# Mutating a nanobody against a clostridial MmcQ/YjbR protein

A glutamate on one helix of the target, an MmcQ/YjbR family DNA-binding protein from Clostridia, sits surrounded by side chains from the starting nanobody's CDR2. All structures and outcomes here are computed, and none is confirmed by experiment.

Target sequence: MNRQNVIEYIKGEFGVSEEHLWMSYPDYIVFRNGRNKKWFAVVMDVEKQKLGLNGTDRVDVINLKCDPMFIGSLRLNNGYLPAYHMSKDKWISVLLDGTVPENEIKDLIHFSYELIDKKR

Starting nanobody: QVQLVESGGGSVQAGGSLRLSCAASGVTDSINLMGWFRQAPGKQREFVAAIFVSTGRTYYADSVKGRFTITRDNAKNTMYLQMDSLKPEDTAVYYCNAFAVIAPGYGQQYWGQGTQVTVSS

Numbering is sequential along each chain, with no antibody scheme. That glutamate is target Glu104. The nanobody's CDR2 and framework also cover target Met69 and Phe70, CDR1 meets target Asp107, and CDR3 lies along target His110, Phe111 and Glu114. Mutations are always in the nanobody, and each design is compared with the incumbent, the best so far.

## Pro104→Tyr

Nanobody Pro104, in CDR3, grazes target Glu13. With tyrosine here, the design is predicted to bind worse and is dropped. No reliable complex emerges. A rigid aromatic ring may fit this loop poorly, though so faint an original contact explains little.

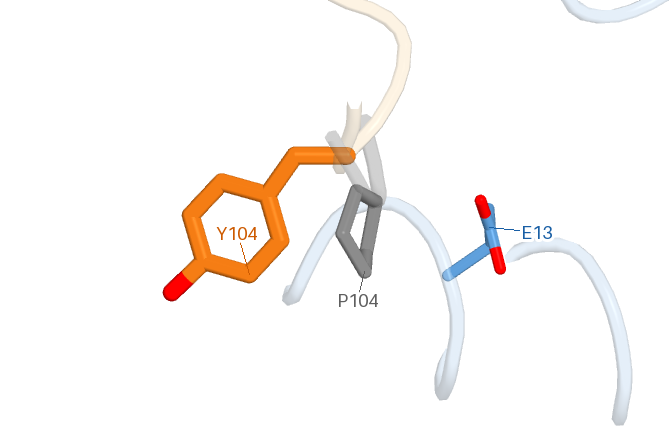
Pro104→Tyr beside target Glu13, with the old side chain gray, the new one orange and target residues blue. Only one of the repeated predictions is pictured each time, with dashes for its possible hydrogen bonds; some don't hold up in repeat predictions, and the text doesn't count them.

## Tyr59→Gln

Tyr59 in CDR2 rests against target Phe70, Leu74, Asn77 and Glu104, and hydrogen-bonds to the glutamate. Predicted binding is reduced, so tyrosine stays. The variant's placement is uncertain. Glutamine can hydrogen-bond, but probably cannot replace the ring's broad packing surface.

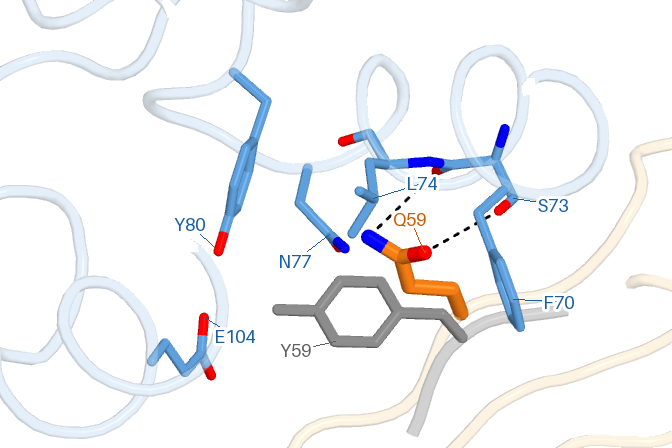
Tyr59→Gln among target Phe70, Leu74, Asn77 and Glu104.

## Phe99→Leu + Val101→Gly + Gly105→Ala + Gly107→Ala

In CDR3, Phe99 lies against target His110, Phe111 and Glu114, and Val101 against His110. Nanobody Gly105 shares a backbone hydrogen bond with target Glu13, while Gly107 brushes target Glu114.

The design underperforms in silico and is set aside. It has no dependable binding geometry. Smaller hydrophobic side chains and the loss of flexible glycines could both contribute.

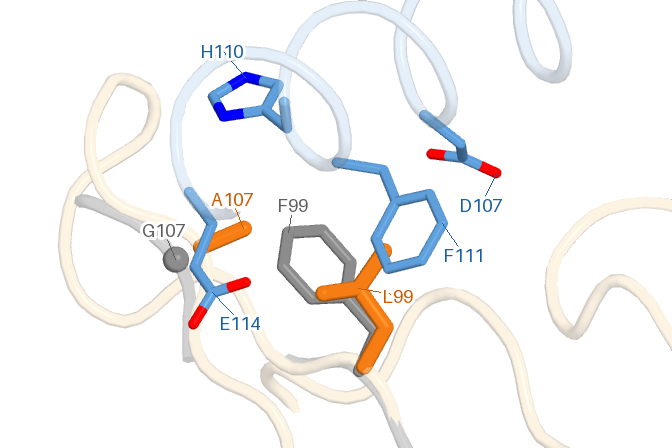
Phe99→Leu + Gly107→Ala near target His110, Phe111 and Glu114, with the variant overlaid on the earlier design's pose.

## Phe99→Val

Here only Phe99 changes, the ring that meets target His110, Phe111 and Glu114. The design comes out behind in the prediction, leaving the starting nanobody as incumbent. Again the complex is uncertain. Valine is likely too short to span this stretch of helix.

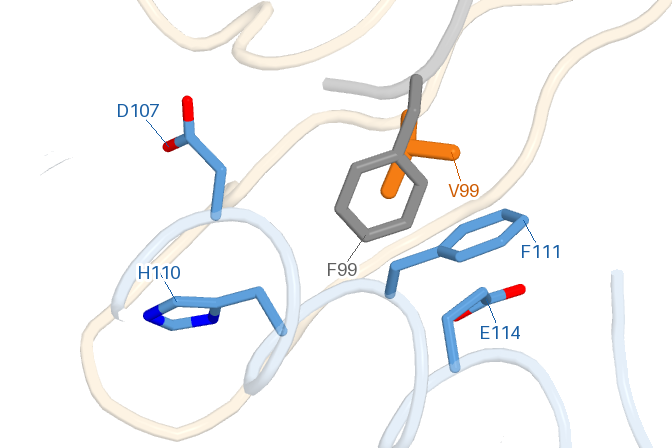
Phe99→Val facing target His110, Phe111 and Glu114.

## Pro104→Arg + Gln109→Arg

Both positions are in CDR3, where Pro104 skims target Glu13 and Gln109 leans on target Phe111. Predicted binding is greatly improved, and this design becomes the incumbent.

Nanobody Arg104 settles against target Glu13. Arg109 keeps the Phe111 contact and adds salt bridges to target Asp67 and Glu114. Arginine plausibly suits that spot because its long stem can lie on a ring while its charged tip reaches carboxylates, although neither mutation is tested alone.

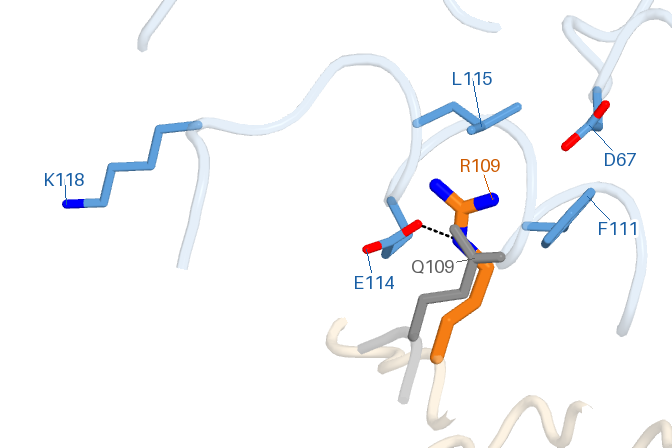
Gln109→Arg among target Asp67, Phe111 and Glu114.

## Asn32→Arg

Asn32 in CDR1 touches target Asp107 and hydrogen-bonds to it. The modelled interface improves, and the mutation is carried forward.

Arg32 stays against the aspartate without that hydrogen bond, while nanobody Arg104 gains a salt bridge to target Glu13. Extra positive charge facing an acidic surface may explain the gain.

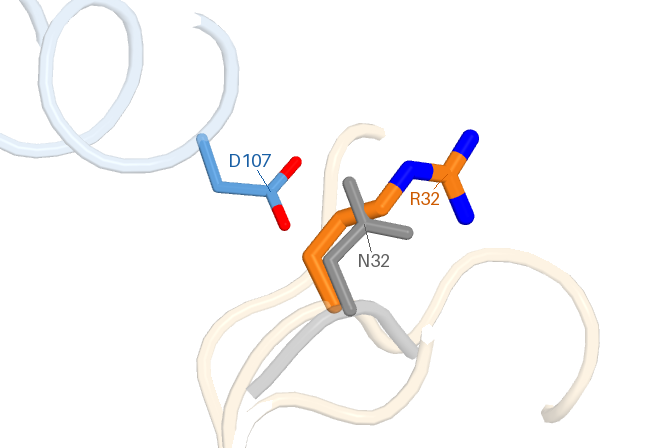
Asn32→Arg next to target Asp107.

## Arg57→Asp + Arg104→Lys

Arg57 in CDR2 contacts target Pro101 and forms a salt bridge with target Glu104. Nanobody Arg104 pairs with target Glu13 and hydrogen-bonds to the backbone of target Gly12. Predicted binding is essentially unchanged, and the incumbent stands.

Asp57 puts negative charge close to target Glu104, and Lys104 keeps only packing against Glu13. Nanobody Phe37 gains contact with target Met69, while Phe52 and Tyr59 lose some packing. The contacts do not explain this tolerance, but neither salt bridge seems essential.

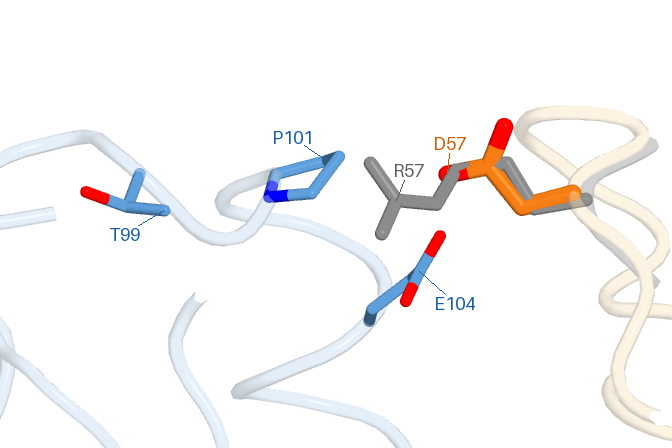
Arg57→Asp near target Pro101 and Glu104.

## Gln108→Arg

Gln108 in CDR3 makes only glancing contact with target Glu114. The design performs about the same in silico and is not adopted. Arginine is just as peripheral, suggesting that a nearby opposite charge adds little unless the side chain engages it.

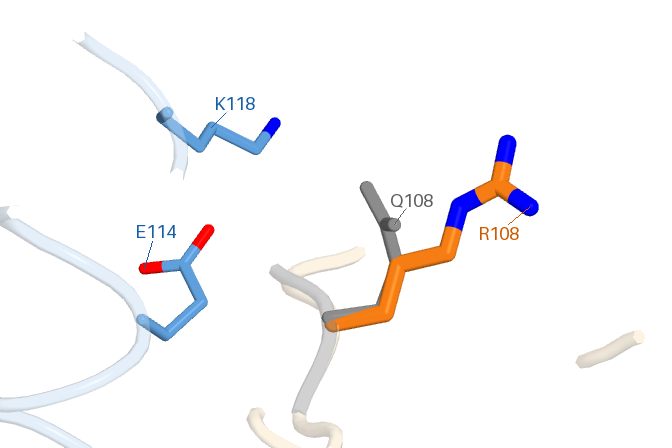
Gln108→Arg near target Glu114 and Lys118.

## Thr55→Val + Arg57→Asn + Ala103→Arg + Arg104→Pro

In CDR2, Thr55 and Arg57 both touch target Pro101 and hold target Glu104, by a hydrogen bond and a salt bridge respectively. In CDR3, Ala103 has no consistent partner, and Arg104 engages target Gly12 and Glu13. The combination is predicted to bind better and takes over as incumbent.

Val55 offers a nonpolar surface to target Pro101, and Asn57 hydrogen-bonds to target Glu104. Arg103 finds no lasting contact, and the restored proline sits against target Glu13. Nanobody Phe37 picks up target Met69, while Leu33, Ser54 and Gly105 each lose an interaction. No single mutation can be credited, but arginine at 104 appears dispensable.

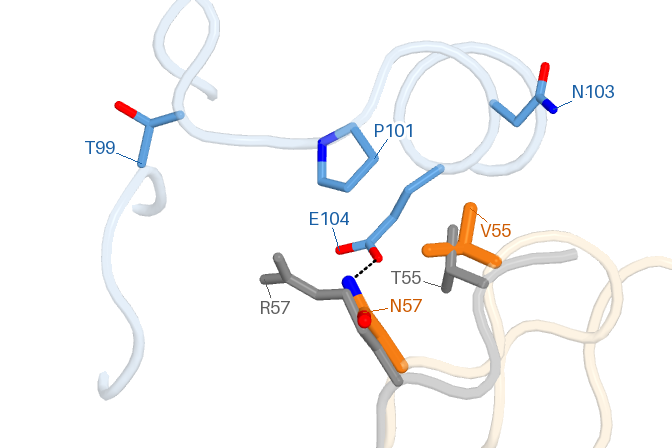
Thr55→Val + Arg57→Asn beside target Pro101, Asn103 and Glu104.

## Leu33→Phe + Tyr59→Glu + Gly107→Ser + Arg109→Phe

Nanobody Leu33 and Gly107 lightly touch target Phe70 and Glu114, respectively. Tyr59 nestles among target Leu74, Asn77, Tyr80 and Glu104, and Arg109 covers target Phe111 while pairing with Glu114.

The modelled interface deteriorates sharply, and the design is discarded. No trustworthy pose remains. Likely causes include a carboxylate placed beside target Glu104 and the loss of charge at nanobody position 109, but their effects cannot be separated.

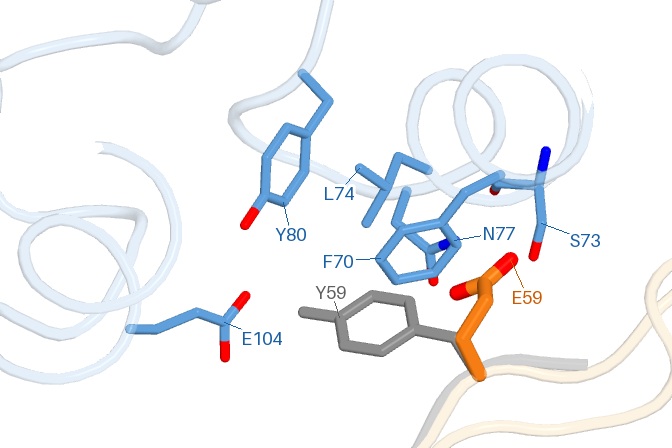
Tyr59→Glu among target Leu74, Asn77, Tyr80 and Glu104, with the variant overlaid on the earlier design's pose.

## Tyr59→Arg

The incumbent's Tyr59 hydrogen-bonds to target Glu104 and fits against Leu74, Asn77 and Tyr80. The arginine design falls far behind in the prediction and is not kept. It docks without confidence, suggesting that a charge complementary to the glutamate cannot make up for the ring's shape.

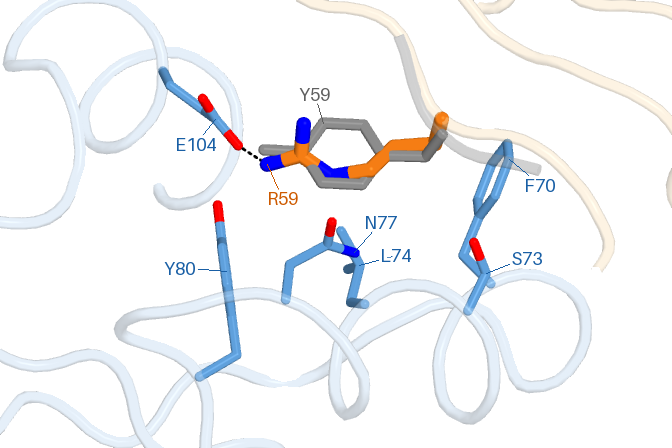
Tyr59→Arg among target Leu74, Asn77, Tyr80 and Glu104.

## Ser54→Thr + Asn57→Ile + Val101→His + Arg109→Glu

Nanobody Ser54 and Asn57 hydrogen-bond to target Asn103 and Glu104, respectively. Val101 touches target His110, and Arg109 engages target Phe111 and Glu114. This design is predicted to bind much worse, so the incumbent holds.

No convincing complex forms. Glu109 would face target Asp67 and Glu114 with like charge, and Ile57 cannot make a side-chain hydrogen bond. Either could matter, as could the other mutations.

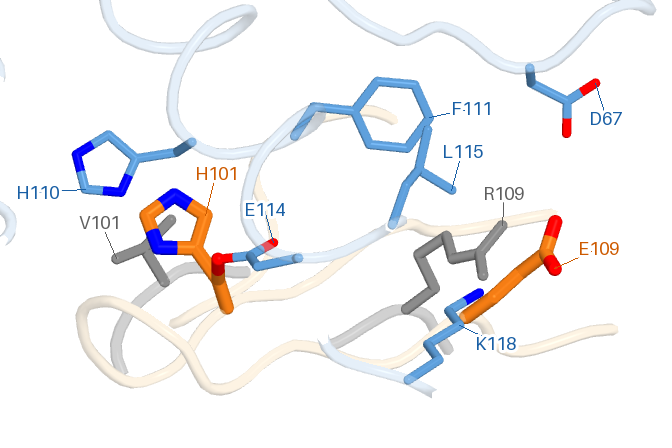
Arg109→Glu + Val101→His near target Asp67, His110, Phe111 and Glu114.

## Phe99→Trp + Val101→Ser

Nanobody Phe99 spans target His110, Phe111 and Glu114, with Val101 alongside on His110. Predicted binding holds roughly level, and neither mutation is carried forward.

Trp99 keeps the same partners, whereas Ser101 hardly reaches the target. Nanobody Arg32 and Ser54 gain hydrogen bonds to target His110 and Asp107, respectively, and Arg109 loses packing against target Glu114. Given the earlier valine result, a large aromatic side chain seems to be what position 99 needs.

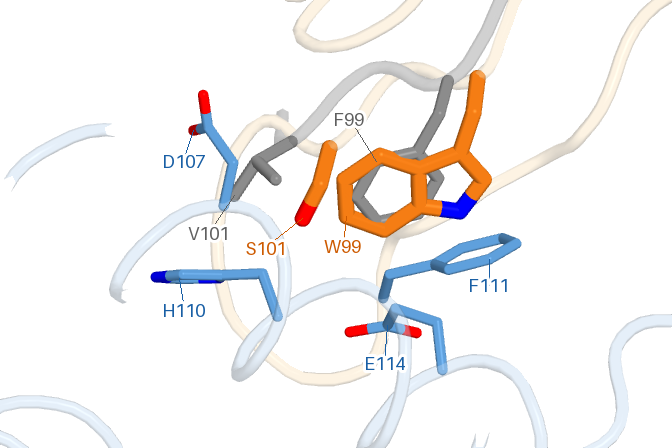
Phe99→Trp + Val101→Ser facing target His110, Phe111 and Glu114.

## Phe52→Ala + Gly105→Val

Phe52 in CDR2 sits among target Phe70, Glu104, Asp107 and Leu108. The backbone of nanobody Gly105 now hydrogen-bonds to target Arg35. The pair underperforms badly in silico and is dropped.

The nanobody's position becomes uncertain. Alanine would leave a gap at the centre of the interface, and valine may strain CDR3, so either could be responsible.

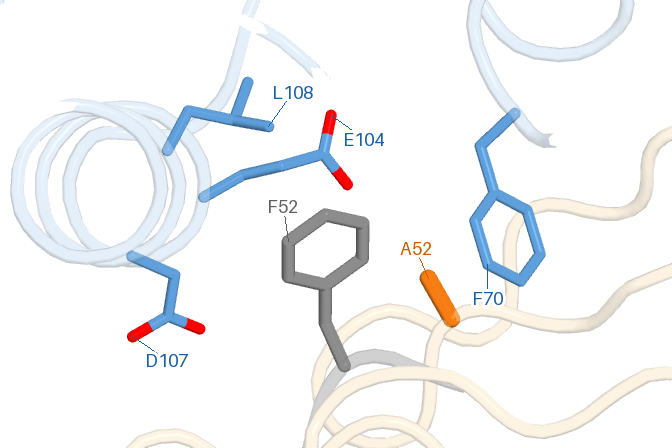
Phe52→Ala among target Phe70, Glu104, Asp107 and Leu108.

## Ala50→Leu

Ala50 in CDR2 presents its methyl group to target Phe70. With leucine, the design comes out ahead in the prediction and becomes the incumbent.

Leu50 meets the same ring, probably filling the space more completely, and nanobody Leu33 now reaches target Asp107. The gain comes despite lost contacts between nanobody Phe52 and target Phe70, and between nanobody Arg109 and target Glu114. The backbone hydrogen bond from nanobody Tyr60 to target Ser73 also disappears.

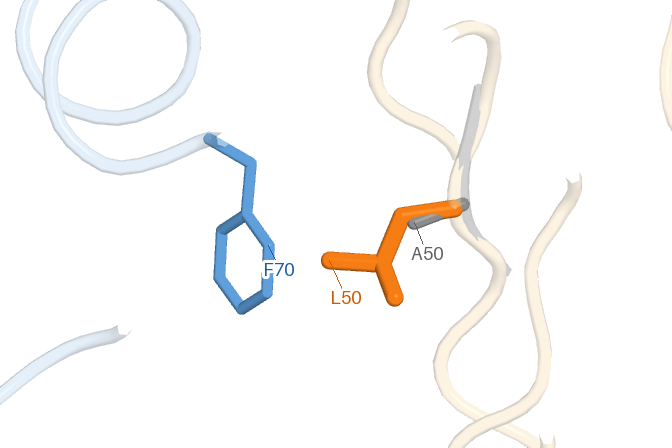
Ala50→Leu against target Phe70.

## Tyr59→Trp

Tyr59 still lies against target Leu74, Asn77 and Tyr80, hydrogen-bonded to target Glu104. Predicted binding is greatly reduced, and tyrosine is retained.

Trp59 reaches target Phe70 and Leu108 but gives up Glu104. Neighbouring contacts rearrange, with nanobody Leu50 losing Phe70 and Leu33 moving from target Asp107 to Phe111. The larger ring seems to disturb the fit while lacking tyrosine's hydroxyl.

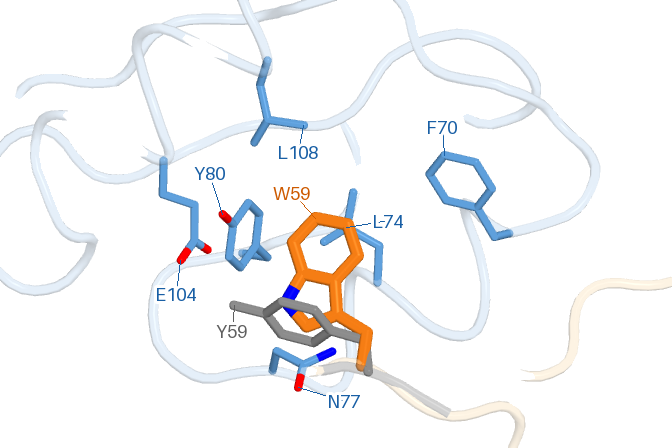
Tyr59→Trp among target Phe70, Leu74, Asn77, Tyr80, Glu104 and Leu108.

## What the target wants from a binder

The best design overall carries Asn32→Arg + Ala50→Leu + Thr55→Val + Arg57→Asn + Ala103→Arg + Gln109→Arg. It is predicted to bind far better than the start, with a confidently modelled interface.

Final nanobody: QVQLVESGGGSVQAGGSLRLSCAASGVTDSIRLMGWFRQAPGKQREFVALIFVSVGNTYYADSVKGRFTITRDNAKNTMYLQMDSLKPEDTAVYYCNAFAVIRPGYGQRYWGQGTQVTVSS

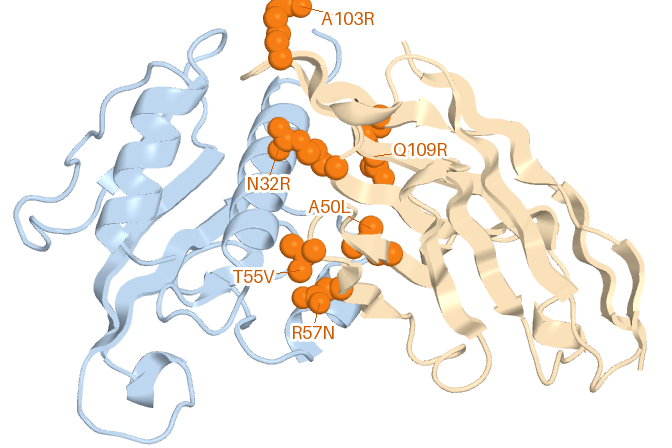
The final complex, with the target pale blue, the nanobody pale orange and side chains that differ from the start as orange spheres.

The predictions favor tyrosine at nanobody position 59, combining a ring against target Leu74, Asn77 and Tyr80 with a hydrogen bond to target Glu104. They favor a large aromatic at 99 against target His110, Phe111 and Glu114. Hydrophobic cover for target Met69, Phe70 and Leu108 comes from nanobody Phe37, Phe47, Leu50 and Phe52, with leucine preferred over alanine at 50.

Arginine is favored where it engages acidic residues: at nanobody position 32, which ends up salt-bridged to target Asp107, and probably at 109, which pairs with target Asp67 while lying on Phe111. Nanobody positions 57, 104 and 108 appear not to need positive charge.

The predictions argue against replacing nanobody Tyr59, shrinking Phe99 or putting tyrosine at 104. On weaker evidence from combined mutations, they also discourage truncating Phe52, enlarging Gly105 and removing or reversing the charge at 109.